The target is a DUF192 domain-containing protein from a Bacillota bacterium, and the sequence shown may be one domain of it.

Target sequence: MQILNATKGTCLGTEIRIADTFLLRLKGLLGAAELCRGEGLLLIPCSMVHGFGMRIAVEVLYLDQSNRVMKIHELVPGRCGPYVAGARWVLELPIGTVSHSCTELGDLLLSTRT

The binder is a nanobody, a single antibody domain that grips mainly through three loops, CDR1 to CDR3. Both chains are numbered sequentially as shown.

Starting binder sequence: QVQLQESGGGLVQAGGSLRLSCAASGSDISGYFVGWYRQAPGKQREFVAISKGGETYYAGSVKGRFTISRDNAKNTVYLQMNSLEPEDTAVYYCNVQVGIDSYWGQGTQVTVSA

Backbone model:
Amino acid sequence: MQILNATKGTCLGTEIRIADTFLLRLKGLLGAAELCRGEGLLLIPCSMVHGFGMRIAVEVLYLDQSNRVMKIHELVPGRCGPYVAGARWVLELPIGTVSHSCTELGDLLLSTRT
Amino acid sequence: QVQLQESGGGLVQAGGSLRLSCAASGSDISGYFVGWYRQAPGKQREFVAISKGGETYYAGSVKGRFTISRDNAKNTVYLQMNSLEPEDTAVYYCNVQVGIDSYWGQGTQVTVSA
Repeated sequence: MQILNATKGTCLGTEIRIADTFLLRLKGLLGAAELCRGEGLLLIPCSMVHGFGMRIAVEVLYLDQSNRVMKIHELVPGRCGPYVAGARWVLELPIGTVSHSCTELGDLLLSTRT
Repeated sequence: QVQLQESGGGLVQAGGSLRLSCAASGSDISGYFVGWYRQAPGKQREFVAISKGGETYYAGSVKGRFTISRDNAKNTVYLQMNSLEPEDTAVYYCNVQVGIDSYWGQGTQVTVSA
């Protein structure tokens, strides 16, 4: 799956995986040693994430029903991210993706089938 | 490196039509995200239309009036703008996403008079 920041005209990733079951969302990035540029994980539905069993930090985008960025958070191993009321989707990305894509609160994201 | 050159802007009366062109050089853009953005004076650049793989996405303010298209043989992207309104007055920019990299043209002015 590819995800574009439509507001900025930038790309967030080209190989985004989907976690759309309870077990997949719970697993998350468990045990992952790295998350390469262009990779990521989209959790659906989701309004909170955890870092337990993670080996790397990630950038987390919380998205509303209209696919707009509500919150940007850095999730470190062994911590929980915040619960975000109204968030429907969560996107986990490599550190540096937000700055490289110029992503800000309120930006509209688009996804496409590959 | 991709270079983008917009053309087709100008002055038009409200209710009129214009067709913008964006010629790409340096790389074949077929199969990539392409888009049109606009920036009115004193405002942030906003998304207008995006296309990939036969799918199209429009800002709500232009839906039904504007049409994005491509001619892959000419490596060119178009924006057909119908039923123009004074609120459509802006500099229009072409955008192409090649992988995770984003490329922009220099823009073409569109002015819609009442």

The site on the target is a patch of strands and neighbouring loops. Strand residues include Gln2, Leu4, Gly9, Thr10, Cys11, Leu108, Leu110 and Thr112; Ala6, Thr7, Lys8, Thr14 and Arg37 lie in loops. It offers greasy side chains, small polar ones and exposed backbone.

In the starting model, the binder's Phe33 (CDR1) sits against Gln2, Leu4 and Thr112, while Ile50 and Tyr57 (CDR2) cover Leu110. In CDR3, the side chains of Asn95, Gln97 and Ser102 hydrogen-bond to the backbone of target Gly9, as does framework Tyr37. Structures and outcomes alike are computed, not measured, so whether any of these designs really binds is unknown.

What does Y57V do, trading a CDR2 tyrosine for a smaller, greasy valine? The predicted strength of the complex hardly moves, and the incumbent keeps Tyr57. Tyrosine rests on the target's Leu110, and valine still does. Probably either side chain offers enough nonpolar surface for this leucine.

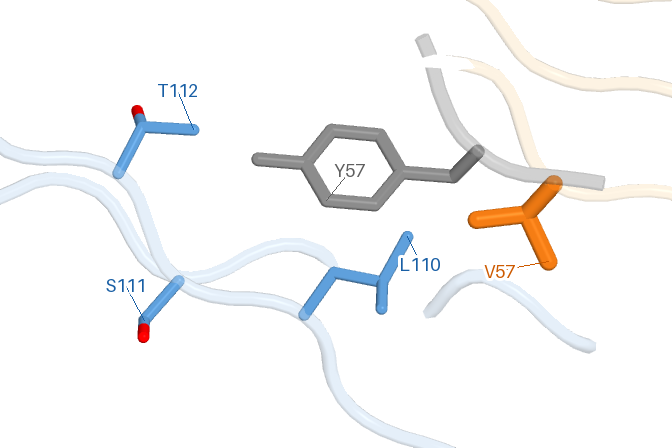
Close-up of Y57V, with the old side chain in gray, the new one in orange and target residues Leu110, Ser111 and Thr112 in blue. Here and below, any dashes link polar atoms that lie close in one sampled model; the text follows the consensus of the predictions, so the two can differ.

What if N95F replaces the asparagine at the start of CDR3 with phenylalanine? The swap is predicted to destabilize the complex severely, so Asn95 stays. Asparagine's side chain hydrogen-bonds to the backbone of target Gly9. With phenylalanine, the model finds no placement it can trust, so there are no new contacts to read. The large aromatic ring may simply be too bulky here.

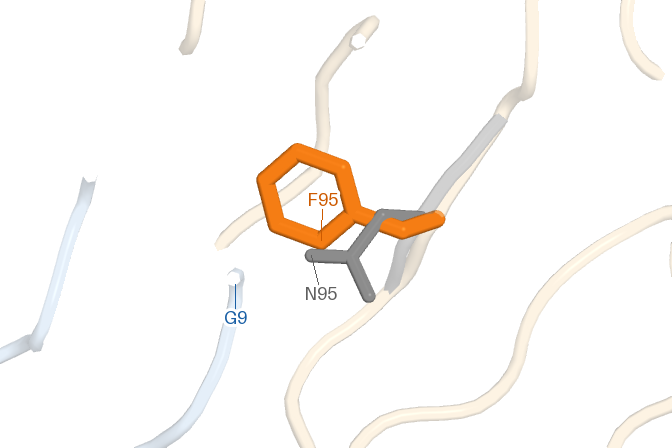
Close-up of N95F beside target Gly9, with the variant laid onto the earlier design's pose.

Can K52Q, which exchanges a charged CDR2 side chain for a neutral polar one, improve on the incumbent? It makes essentially no difference to the modelled interaction, and Lys52 remains. Lysine hydrogen-bonds to target Gln2; glutamine instead lies against Thr112, and the binder's Phe47 loses its contact with Leu108. Perhaps the new contact makes up for those lost.

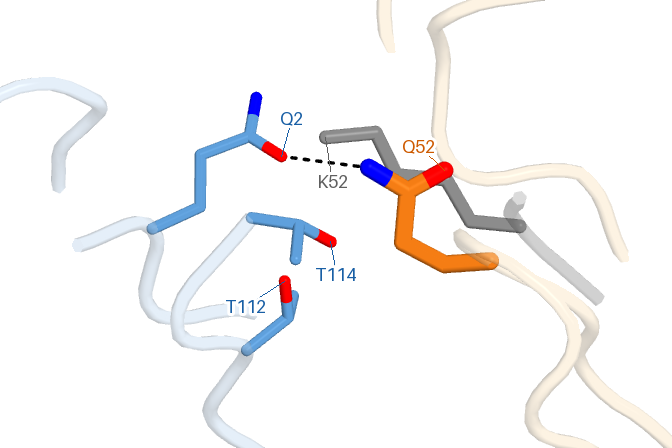
Close-up of K52Q, showing target residues Gln2, Thr112 and Thr114.

Position 95 again: how does N95L compare, with a side chain that is greasy but not aromatic? The complex is predicted to be about as stable as before, and asparagine is kept. Leucine gives up the hydrogen bond to the Gly9 backbone but sits against that glycine. Nearby, the binder's Gln97 drops its own Gly9 bond and its contact with Thr10, and touches Cys11. Leucine is smaller than phenylalanine, which may be why it is tolerated.

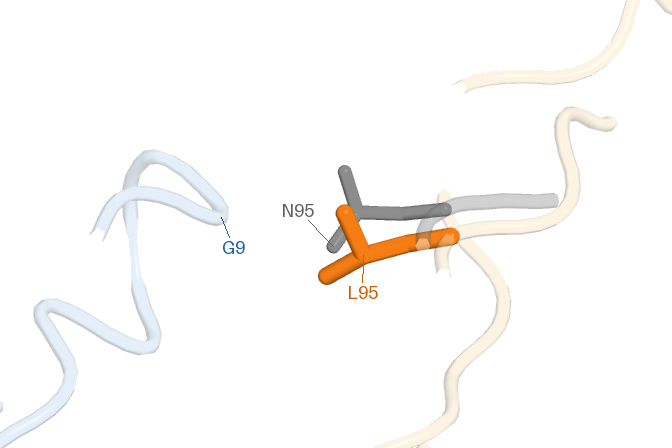
Close-up of N95L beside target Gly9.

What follows from E55Q/Q97I, which removes a charge in CDR2 and puts a greasy isoleucine in mid-CDR3? The modelled interaction gets clearly stronger, and both swaps carry forward into a new incumbent. Glu55 only grazes Thr112, and Gln55 has no lasting contact. Gln97 touches Leu4 and Thr10 and bonds to the Gly9 backbone; Ile97 gives up that bond but covers all three residues. Isoleucine plausibly suits Leu4 better, though the two swaps are not separated here. Other contacts shift too: the backbone of the binder's Gly99 now bonds to Gln2, while Phe33 leaves Gln2 and Thr112.

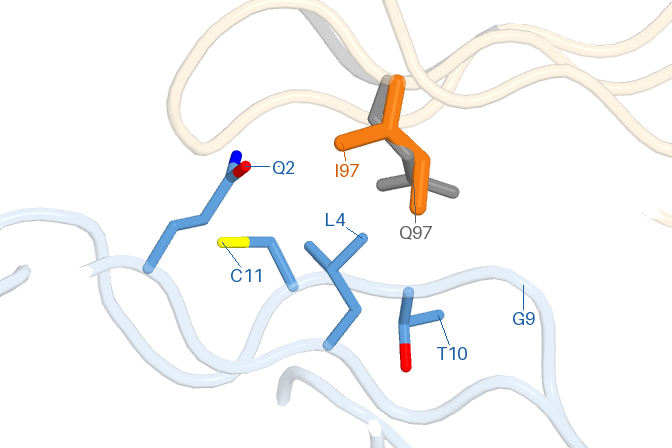
Close-up of Q97I, showing target residues Gln2, Leu4, Gly9, Thr10 and Cys11.

Does I50A, which trims a CDR2 isoleucine to alanine, cost anything? On the contrary, it is predicted to stabilize the complex, a plain gain, and Ala50 joins the incumbent. The contacts don't explain this: Ile50 rests on the target's Ala6, and Ala50 touches nothing steadily. Relief of crowding by the smaller side chain is one possibility.

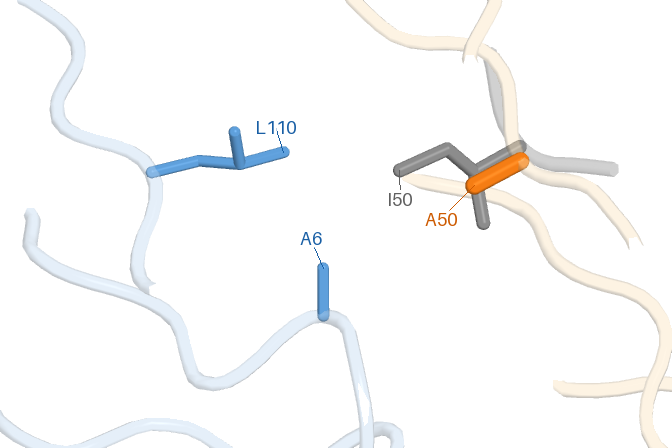
Close-up of I50A, showing target residues Ala6 and Leu110.

What happens when I97S/I100Q makes two greasy CDR3 positions polar at once? The modelled interaction becomes far weaker, and both isoleucines stay. Ile97 covers Leu4, Gly9 and Thr10, while Ile100 reaches Cys11, Gly13, Thr14 and Arg37. The double variant has no dependable modelled placement. Losing so much nonpolar surface is a likely cause, but this step cannot say which swap matters more.

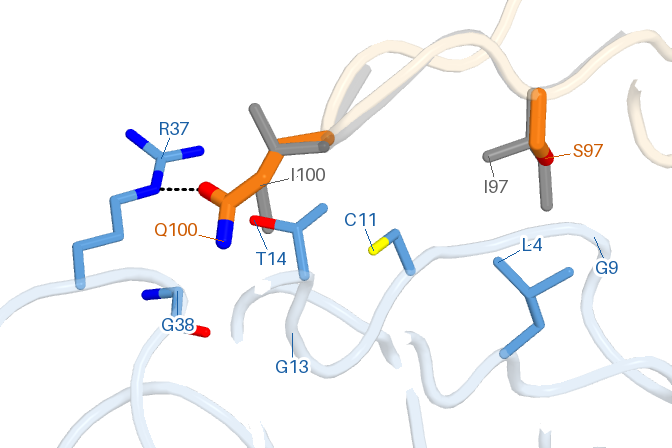
Close-up of I97S/I100Q, showing target residues Leu4, Gly9, Cys11, Gly13, Thr14, Arg37 and Gly38.

Would D101E, which lengthens a CDR3 side chain but keeps its negative charge, help it engage target Arg37? No change of note is predicted, and Asp101 stays. Aspartate only brushes Arg37, and glutamate makes no steady contact at all. With so little contact either way, a flat result is unsurprising.

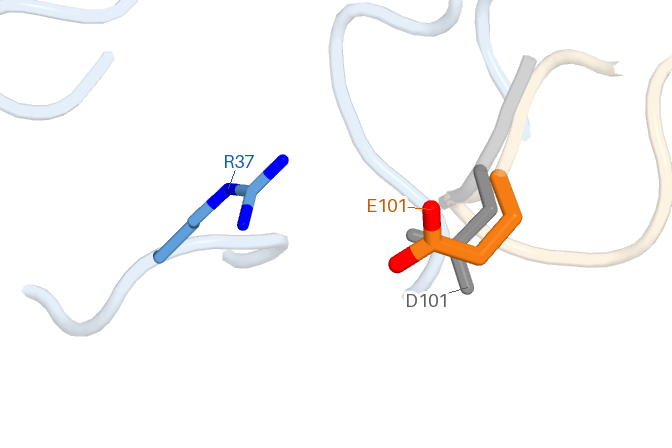
Close-up of D101E beside target Arg37.

What does K52G reveal by removing the side chain at position 52 altogether? This swap is predicted to destabilize the complex, so the lysine remains. In the current incumbent Lys52 lies against Thr112; glycine reaches nothing on the target. The likely lesson is that some side chain is useful here, since glutamine, which also touches Thr112, holds level at this position.

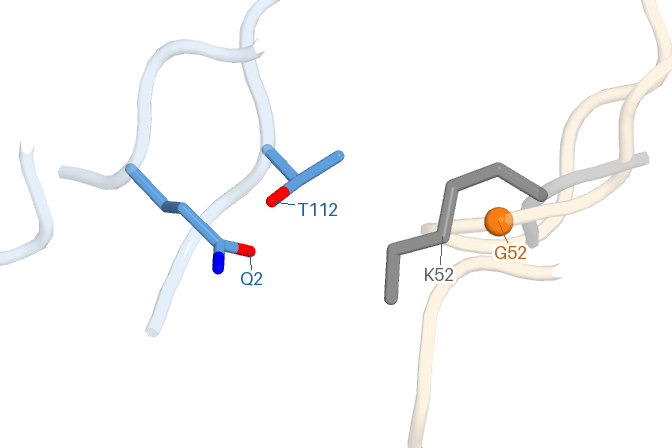
Close-up of K52G, showing target residues Gln2 and Thr112.

How much does the hydroxyl of Ser102, late in CDR3, matter when S102A removes it? Very little, by prediction: the complex is neither stabilized nor destabilized, and the incumbent is unchanged. Serine's side chain bonds to the Gly9 backbone, whereas alanine merely grazes that glycine. The bond therefore seems dispensable, perhaps because other binder residues also hold Gly9.

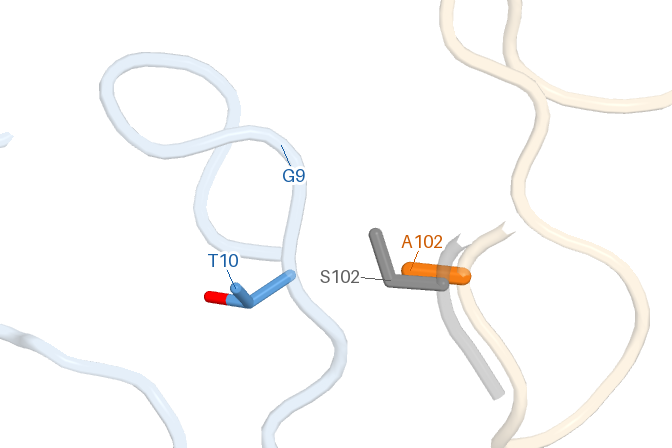
Close-up of S102A, showing target residues Gly9 and Thr10.

Position 52 has met a polar side chain and none at all; what about a greasy one, in K52L? Now the modelled interaction gets plainly stronger, and Leu52 enters the incumbent. Lysine touches Thr112, while leucine turns to Leu110. An uncharged, nonpolar side chain probably pairs better with that greasy neighbour.

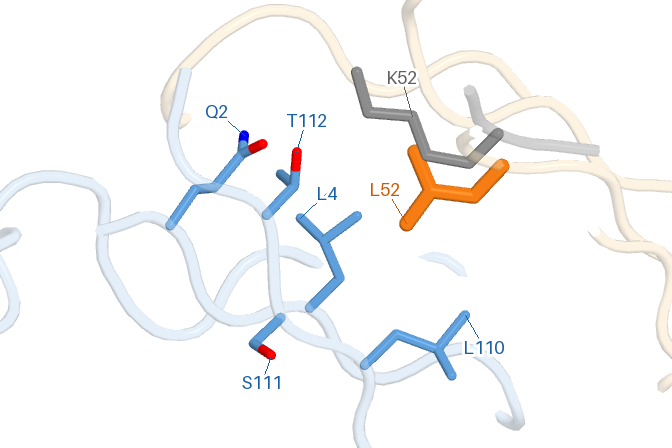
Close-up of K52L, showing target residues Gln2, Leu4, Leu110, Ser111 and Thr112.

Can CDR3 accept a branched side chain at position 99, as G99V asks? The result is a weaker modelled interaction, and Gly99 is retained. The listed contacts don't account for it: the binder's backbone at 99 still bonds to Gln2, and Tyr57 even gains contact with Leu108. Valine's added bulk may strain the loop or its surroundings.

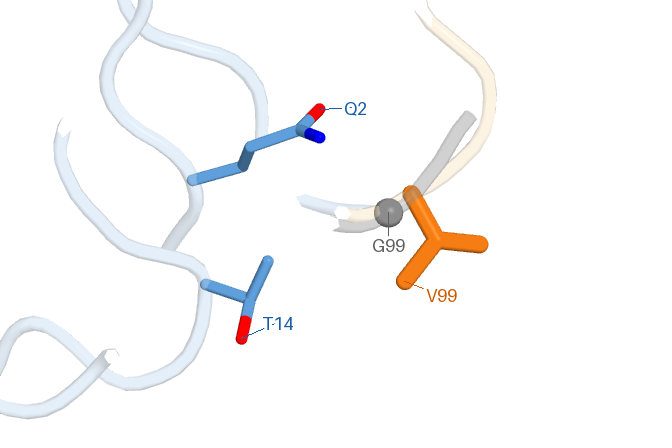
Close-up of G99V, showing target residues Gln2 and Thr14.

What does I100Q do alone, now that it is separated from any change at 97? The predicted stability stays level, and Ile100 is kept. Isoleucine touches Cys11 and Thr14; glutamine keeps Thr14, adds a hydrogen bond to it, and leaves Cys11. The polar gain may offset the lost nonpolar contact. This also suggests that I97S, alone or in combination, matters most in the earlier double swap.

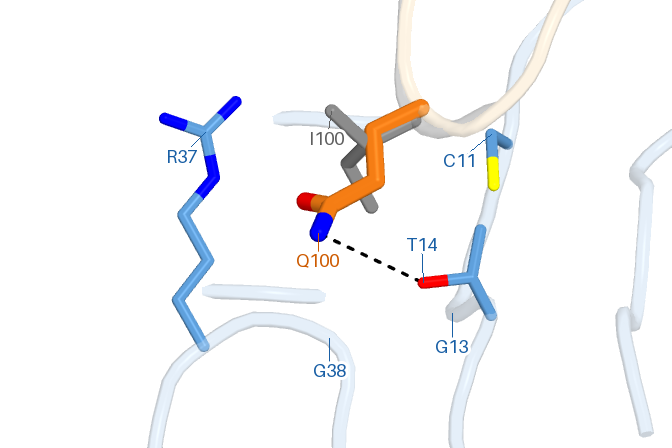
Close-up of I100Q, showing target residues Cys11, Gly13, Thr14, Arg37 and Gly38.

If valine is one test of position 99, how does the smaller, polar serine of G99S fare? It leaves the predicted strength about where it was, and glycine remains. The backbone bond from position 99 to Gln2 persists, and serine's side chain adds no target contact. Its small size probably makes it easier to accept than valine.

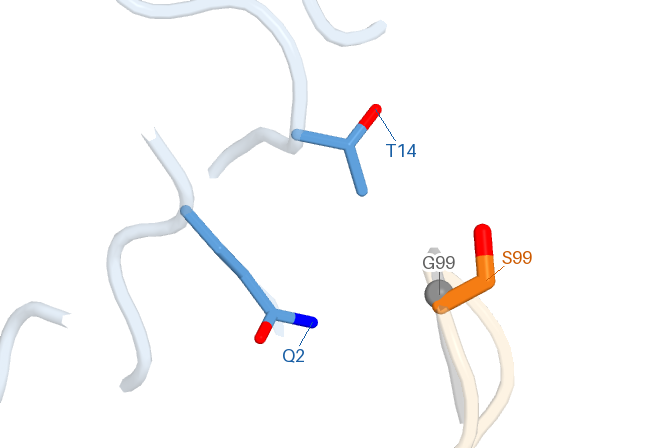
Close-up of G99S, showing target residues Gln2 and Thr14.

Might S102Y gain by reaching further across the target with a large aromatic side chain? It is predicted to destabilize the complex, and Ser102 stays. Tyrosine does reach Thr10 and Cys11, but the serine's bond to the Gly9 backbone goes, and the binder's Trp104 loses its contact with Gly9. Since alanine is tolerated without the bond, tyrosine's bulk is the likelier problem.

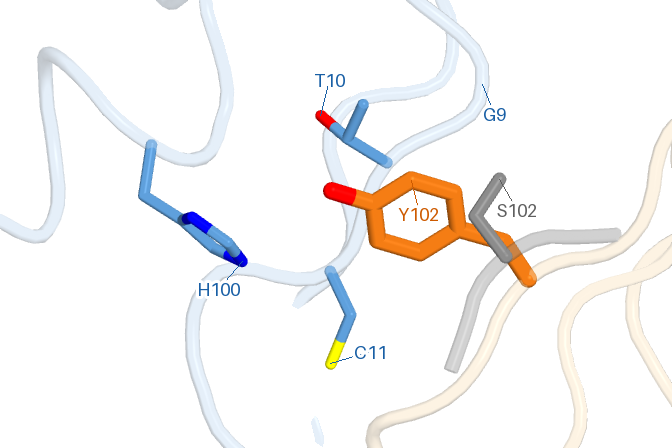
Close-up of S102Y, showing target residues Gly9, Thr10, Cys11 and His100.

What if L52K/G99L restores the CDR2 lysine and also places a bulky leucine at 99? Together these swaps make the modelled interaction weaker, and neither is adopted. Lys52 returns to Thr112 and abandons Leu110, while the backbone at 99 keeps its bond to Gln2. Both changes fit earlier results, in which leucine beats lysine at 52 and valine does poorly at 99, but their shares cannot be divided.

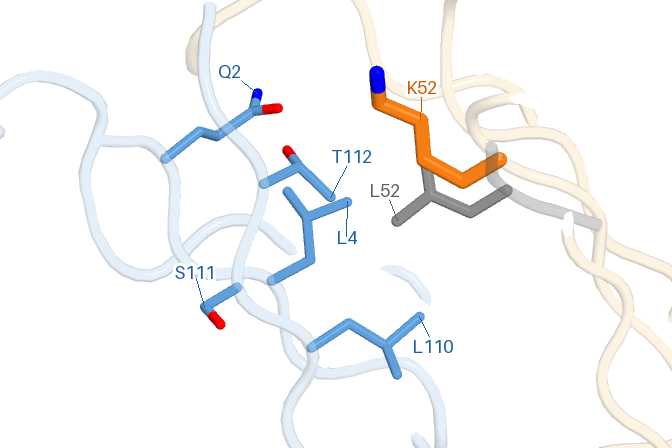
Close-up of L52K, showing target residues Gln2, Leu4, Leu110, Ser111 and Thr112.

Does I97Q/S102A, which brings glutamine back to 97 and removes the serine hydroxyl, make a workable pair? The complex is predicted to be strongly destabilized, and the incumbent stands. Yet Gln97 touches Leu4 and Thr10 and bonds to the backbone of Gly9, Thr10 and Cys11, while Ala102 only grazes Gly9. More hydrogen bonds clearly don't guarantee a better prediction. As S102A alone is neutral in an earlier incumbent, suspicion falls on the loss of greasy Ile97, though a joint effect remains possible.

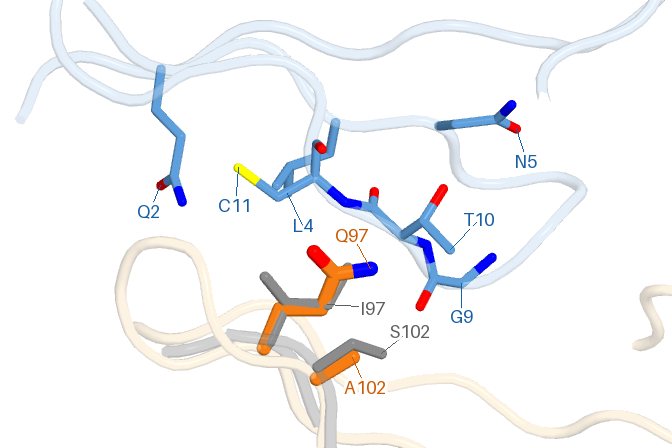
Close-up of I97Q/S102A, showing target residues Gln2, Leu4, Asn5, Gly9, Thr10 and Cys11.

And I97R/S102A, with a long, positively charged side chain at 97 instead? This pair also weakens the modelled interaction, though the drop is plain rather than drastic, and it is not kept. Arg97 bonds to Gln2 and touches Leu4 but leaves Gly9 and Thr10; Ala102 makes no steady contact. The binder's Tyr37 and Asn95 also lose their bonds to the Gly9 backbone. A charged side chain is probably a poorer match for Leu4 than isoleucine.

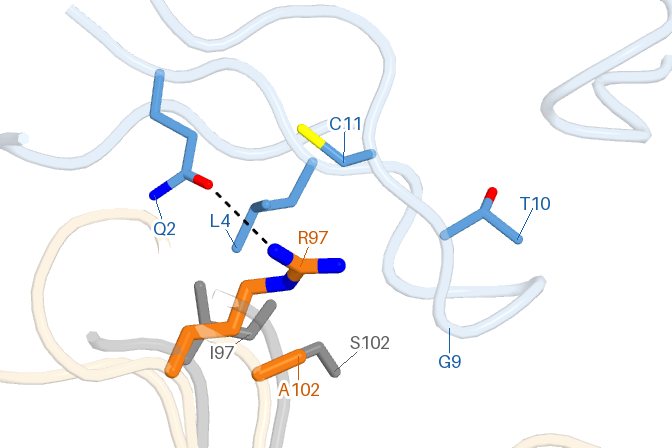
Close-up of I97R/S102A, with the old binder laid onto the new pose, showing target residues Gln2, Leu4, Gly9, Thr10 and Cys11.

Could S102Q, longer than serine but still polar, do better at 102? Its predicted effect is negligible, so serine holds its place. Glutamine grazes Gly9 and Thr10 without serine's bond; Tyr57 gains Leu108, while Ile100 loses Thr14. These small exchanges may roughly cancel.

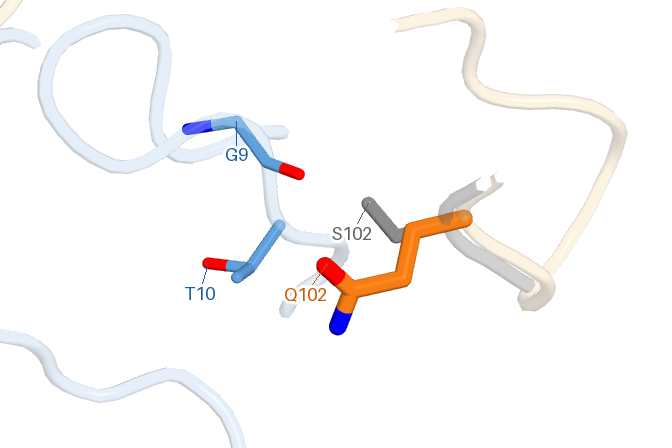
Close-up of S102Q, showing target residues Gly9 and Thr10.

Which design stands at the end? It is the incumbent carrying E55Q, Q97I, I50A and K52L, and its complex is predicted to be far more stable than the starting one.

Final binder sequence: QVQLQESGGGLVQAGGSLRLSCAASGSDISGYFVGWYRQAPGKQREFVAASLGGQTYYAGSVKGRFTISRDNAKNTVYLQMNSLEPEDTAVYYCNVIVGIDSYWGQGTQVTVSA

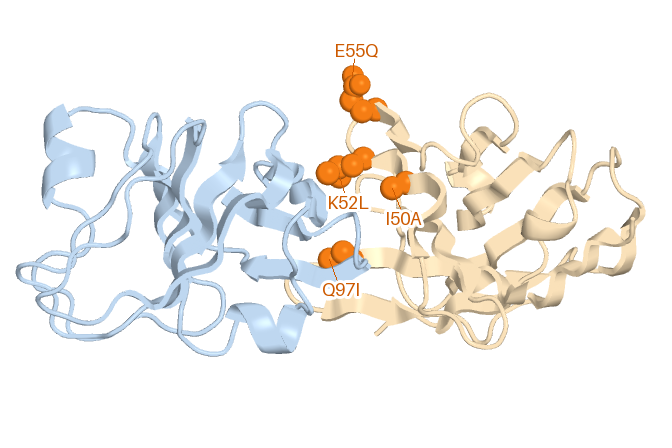
The whole final complex, with the target in pale blue, the binder in pale orange and the side chains that differ from the start as orange spheres.

What, then, does this target want from a binder? The predictions favor a greasy side chain at 97, where isoleucine covers Leu4, Gly9 and Thr10; serine, glutamine and arginine all do worse there, though always alongside another swap. At 52 they favor leucine against Leu110, with glycine a poor choice. At 50, small alanine beats isoleucine, for reasons the contacts leave open.

Around Gly9, asparagine or leucine serves at 95, but phenylalanine is to be avoided. Position 102 accepts serine, alanine or glutamine, but not tyrosine. Position 99 is best kept small: glycine and serine hold level, valine does worse, and leucine does worse in a pair. Positions 57, 100 and 101 tolerate the single swaps tried. Phe33, Tyr37 and Trp104 also touch the target in the final model, but no step changes them, so their importance is untested.